The target is a RidA family protein from a Gammaproteobacteria bacterium.

Target sequence: MAIKTIVRGSGKFLYDNFHFSEAVESDGFLLCSGIIGTGQEGKVPDDIREEFDNAWSNIISLLKEAGADASHIAEYTSYHVGLQADMAAFMEVRDKYLREPWPAWTAIGITELAVPGAHVEIRVTAKLP

Starting binder sequence: GYSDLTAGLYESIQLIRNLRGRDGKMYRRLANNLIDYIREIERKVADSGVDSEDAREFIRVLKELIAILKEDLAEHRKEQKEKKKKQ

All structures and outcomes here were computed, not measured, with each change judged by how a structure prediction rated the interface.

## Round 1: L30Y/N33Y

L30Y/N33Y reduced predicted binding sharply. In the binder's second helix, L30 had rested against target N17 and F18, while N33 hydrogen-bonded to target N17. Two tyrosines may have been too bulky there, but the complex could not be modelled reliably enough to tell.

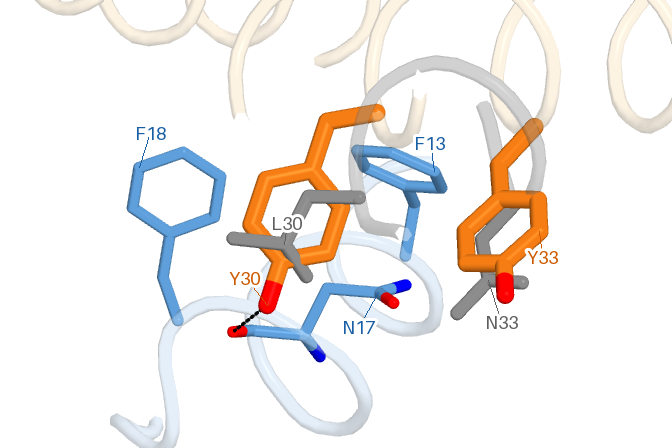
L30Y/N33Y near target F13, N17 and F18, with old side chains gray, new ones orange and target residues blue. Throughout, dashed lines are the polar contacts of just the one model drawn; a bond that most other predictions lack is treated as absent in the text.

## Round 2: T6V/E11A

T6V/E11A ranked below the starting design. In the first helix, V6 sat more firmly against target E41 than threonine had, but A11 gave up the glutamate's faint contact with target L14 and V115. Binder L15 also lost target L14, so the hydrophobic contact may have loosened.

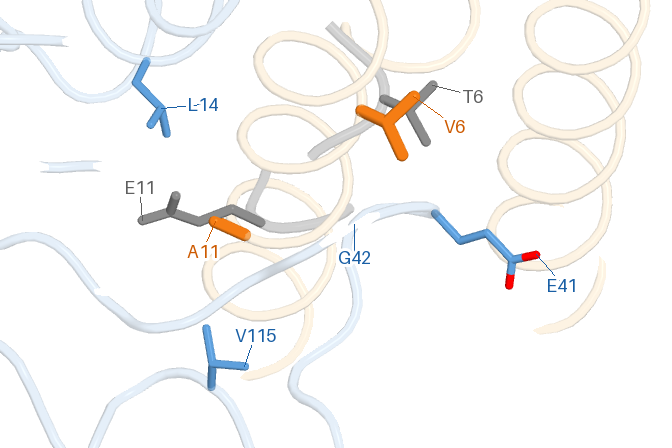
T6V/E11A with target L14, E41, G42 and V115.

## Round 3: Y37F/I41N

With Y37F/I41N, predicted binding was essentially unchanged. Removing the hydroxyl cost a hydrogen bond to the backbone of target G9, but the ring stayed against target K12 and F13 and added S10. Binder position 41 made no lasting contact either way. The ring seemed to matter more than its hydroxyl.

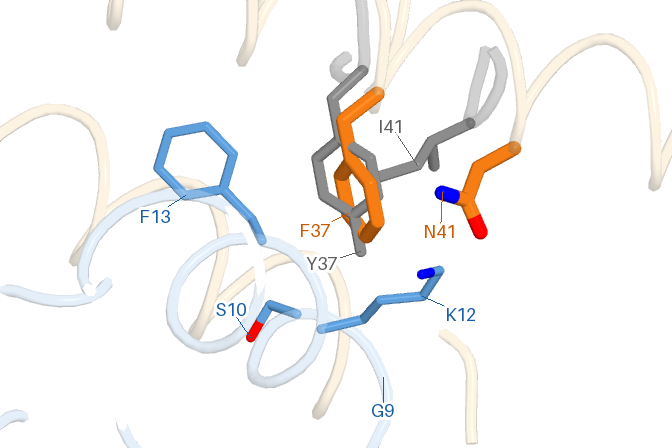
Y37F/I41N with target G9, S10, K12 and F13.

## Round 4: A7H/N33Q

The A7H/N33Q variant ranked lower. H7 gained a hydrogen bond to target T38, and binder D4 a backbone one to target S10. However, the longer Q33 lost the bond to target N17, and binder Y37 slipped off target K12. Asparagine's shorter reach may have suited position 33 better.

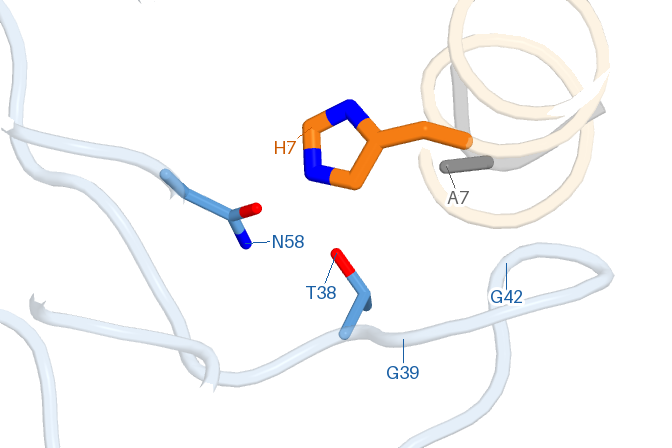
A7H with target T38, G39, G42 and N58.

## Round 5: D4R/S12A

Predicted binding fell with D4R/S12A. D4 had only grazed target S10, and arginine brought a positive charge near target R8, a plausible source of repulsion. A12 kept the serine's contact with target F13, though binder Y37 again lost target K12.

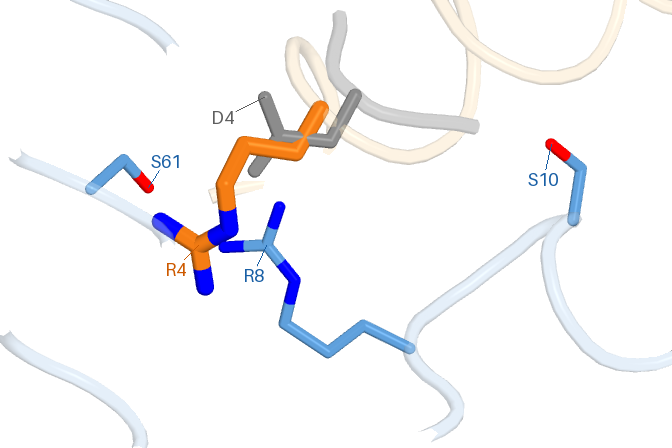
D4R with target R8, S10 and S61.

## Round 6: E11V/L19F

E11V/L19F improved predicted binding and became the current lead. L19 had made no consistent contact, whereas F19 reached target F18, adding an aromatic partner for that ring. V11 replaced a charged side chain with a compact nonpolar one that brushed target T38, G42 and V115. The new aromatic contact was the more obvious explanation, but neither change was tested alone.

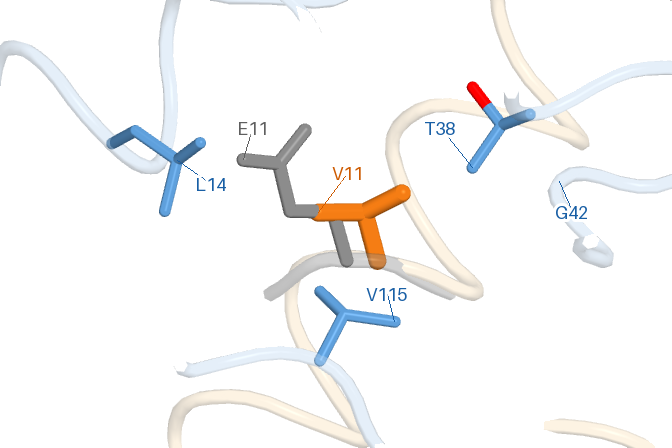
E11V with target L14, T38, G42 and V115.

## Round 7: T6I/G8V

T6I/G8V ranked beneath the current lead. I6 kept the contact with target E41, and V8 pressed against target S10, which glycine had scarcely met. Binder L5 moved from target G9 to S10, and binder L15 lost target L14. The added bulk may have nudged the first helix out of position.

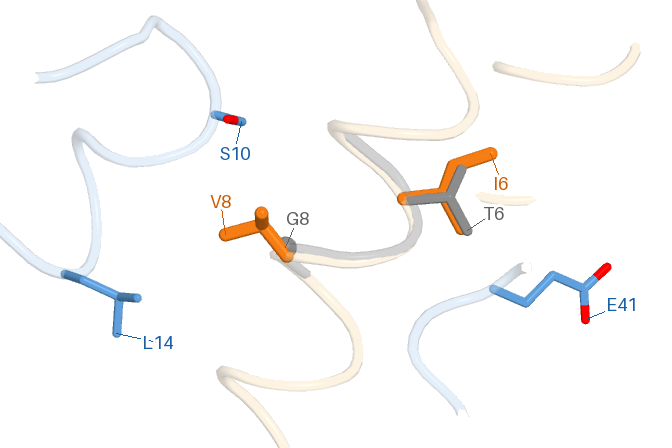
G8V/T6I with target S10, L14 and E41.

## Round 8: D4F/L34Y

D4F/L34Y brought a large drop in predicted binding. F4 lay against target R8 and S61 and made a backbone hydrogen bond to target S10, while Y34 met target F13 as leucine had. Binder Q14 gained target V115, but binder L15 lost target L14. These contacts did not explain so large a drop, although a bigger, more polar residue may have fitted poorly at 34.

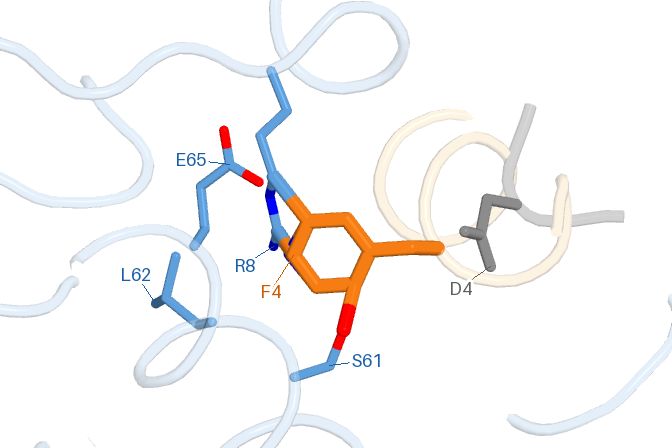
D4F with target R8, S61, L62 and E65.

## Round 9: T6A/I68E

T6A/I68E left predicted binding about the same, and the current lead stayed. Alanine weakened the contact with target E41, while binder Q14 picked up target V115 and P116. Position 68, in the third helix, had no persistent contact before or after. The threonine appeared dispensable in this setting.

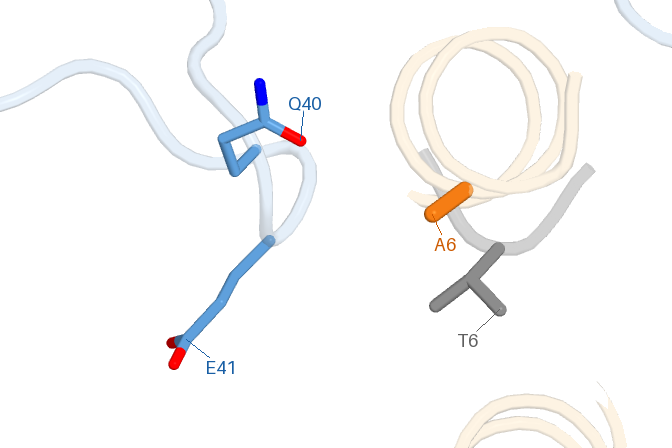
T6A with target Q40 and E41.

## Round 10: Y10G/N18L

Y10G/N18L reduced predicted binding. Glycine removed a ring that had covered target loop residues E41, G42 and K43. L18 still touched target A114, but could not make the asparagine's hydrogen bond to its backbone. Binder L15 lost target L14 too, and new hydrogen bonds from binder D4 and A7 to target S61 and T38, respectively, evidently did not compensate.

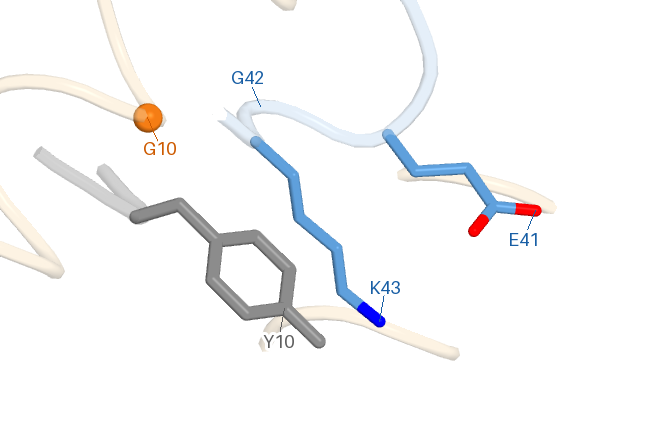
Y10G with target E41, G42 and K43.

## Round 11: Y10G/V61T

Y10G/V61T ranked higher and took over as the current lead, keeping V11 and F19. G10 only skimmed target E41 and G42, but binder V11 now settled against target T38, perhaps because losing the ring let the helix approach the loop. Position 61, in the third helix, made no regular contact as either residue, though an indirect effect was possible. Since both rounds shared Y10G, N18L became the likelier cause of the loss in round 10.

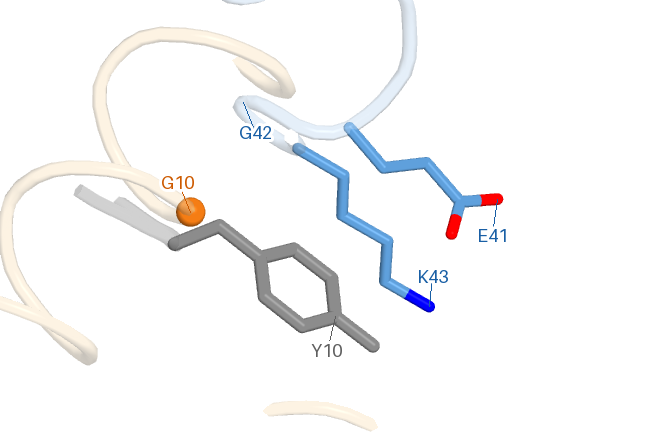
Y10G with target E41, G42 and K43.

## Round 12: A7R/Y37F

Against the new lead, A7R/Y37F ranked lower. Where alanine had lightly touched the loop, R7 stretched across target T38, G39 and G42 and hydrogen-bonded to target N58, but binder V11 lost target G42. F37 again gave up the bond to target G9. Y37F had been tolerated in round 3, which cast more suspicion on the arginine.

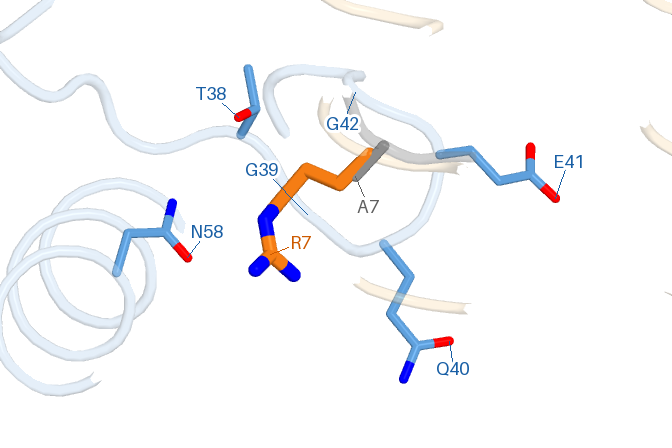
A7R with target T38, G39, Q40, E41, G42 and N58.

## Round 13: A7Q/L34R

Predicted binding was greatly reduced by A7Q/L34R. Q7 hydrogen-bonded to target T38, including its backbone, while R34 put a charged side chain where leucine had met target F13. Binder L5, T6 and L30 lost target G9, E41 and F18, respectively, and binder E64 came near the like-charged target E41. Together with round 8, this suggested that position 34 needed a modestly sized hydrophobic residue.

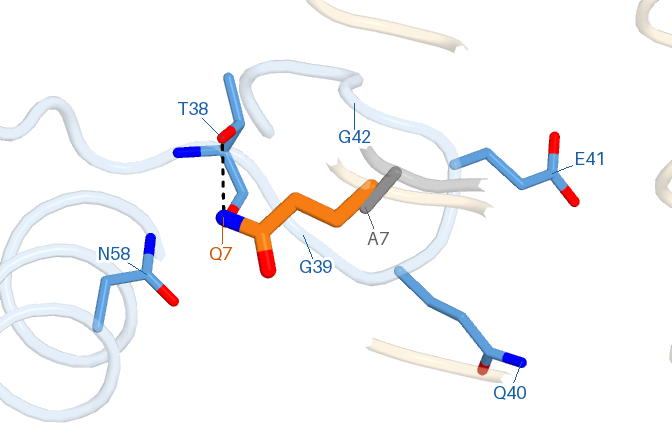
A7Q with target T38, G39, Q40, E41, G42 and N58.

## Round 14: T6A/I16V

T6A/I16V came out lower in the ranking. A6 again loosened its hold on target E41, and V16 still touched target F13 and F18. Binder V11 and Q14 both lost target G42, and binder L15 lost target V115. The shorter valine may have filled the aromatic patch less well, although T6A had been tolerated only in an earlier lead.

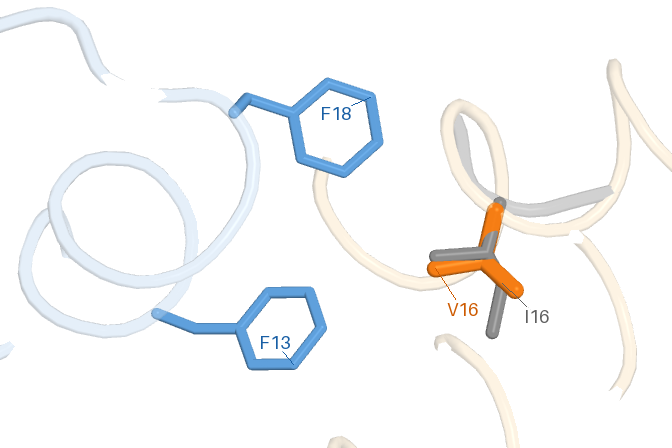
I16V with target F13 and F18.

## Round 15: A7R/R39E

A7R/R39E also reduced predicted binding. R7 reached target T38 and N58, this time without a hydrogen bond, and position 39 in the second helix stayed clear of the target with either charge. No lost contact explained the result, but every larger residue tried at 7 had now appeared in a lower-ranked design.

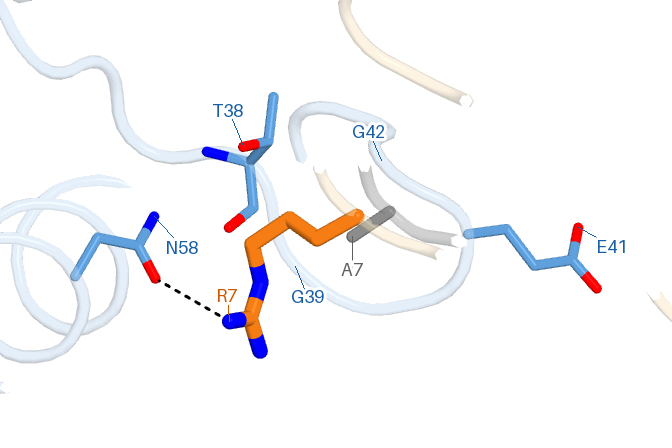
A7R with target T38, G39, E41, G42 and N58.

## Round 16: T6E/N33Y

T6E/N33Y ranked far below the current lead. E6 hydrogen-bonded to the backbone of target E41, but added acid beside an acidic residue that binder E64 also approached. Y33 traded the bond to target N17 for one to target D16 and a contact with target F13. Both designs containing N33Y had fallen steeply, suggesting that tyrosine was a poor fit there.

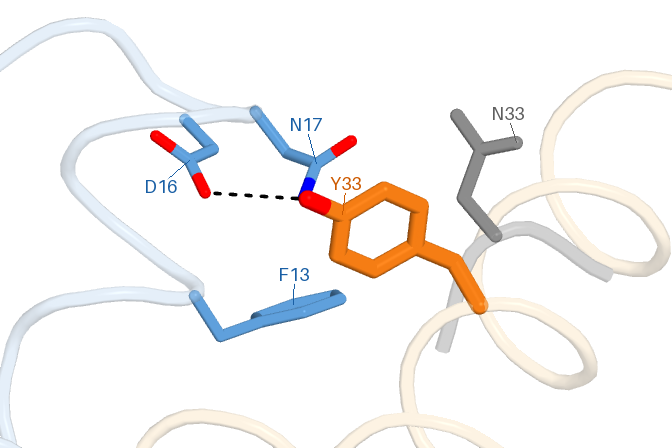
N33Y with target F13, D16 and N17.

## The final design

The best design was the lead from round 11, carrying Y10G/E11V/L19F/V61T. It ranked far above the start, and its interface was predicted with confidence.

Final binder sequence: GYSDLTAGLGVSIQLIRNFRGRDGKMYRRLANNLIDYIREIERKVADSGVDSEDAREFIRTLKELIAILKEDLAEHRKEQKEKKKKQ

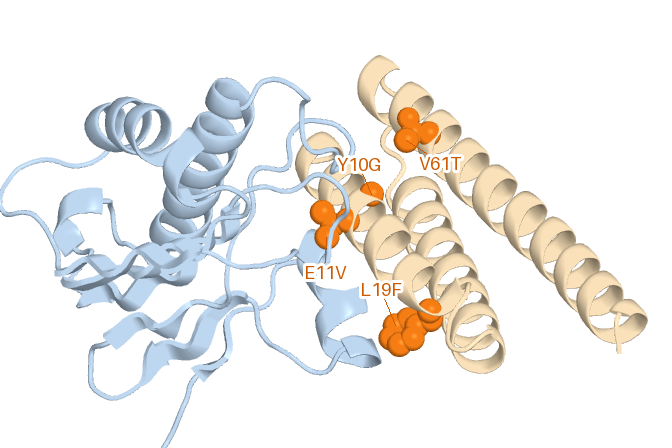
The final complex, with the target pale blue, the binder pale orange and side chains that differ from the start as orange spheres.

## What this target wants

The predictions favored hydrophobic cover for the target's helical F13, L14 and F18, supplied by binder L15, I16, F19, L30 and L34. Binder S12 and Y37 also flanked target F13, and phenylalanine seemed acceptable at 37. Polar residues were favored at the margins: binder N33 bonded to target N17, while binder N18 and Q14 bonded to the backbones of target A114 and G42.

Along the target loop from T38 to K43, the predictions favored small side chains, with alanine at binder position 7, glycine at 10 and valine at 11. They argued against enlarging 7, 33 or 34, removing the amide at 18, shortening 16, or placing like charges near target R8 or E41. Changes always came in pairs, so these preferences remain inferences, but extra contacts at the edge repeatedly failed to improve predicted binding when the existing fit was disturbed.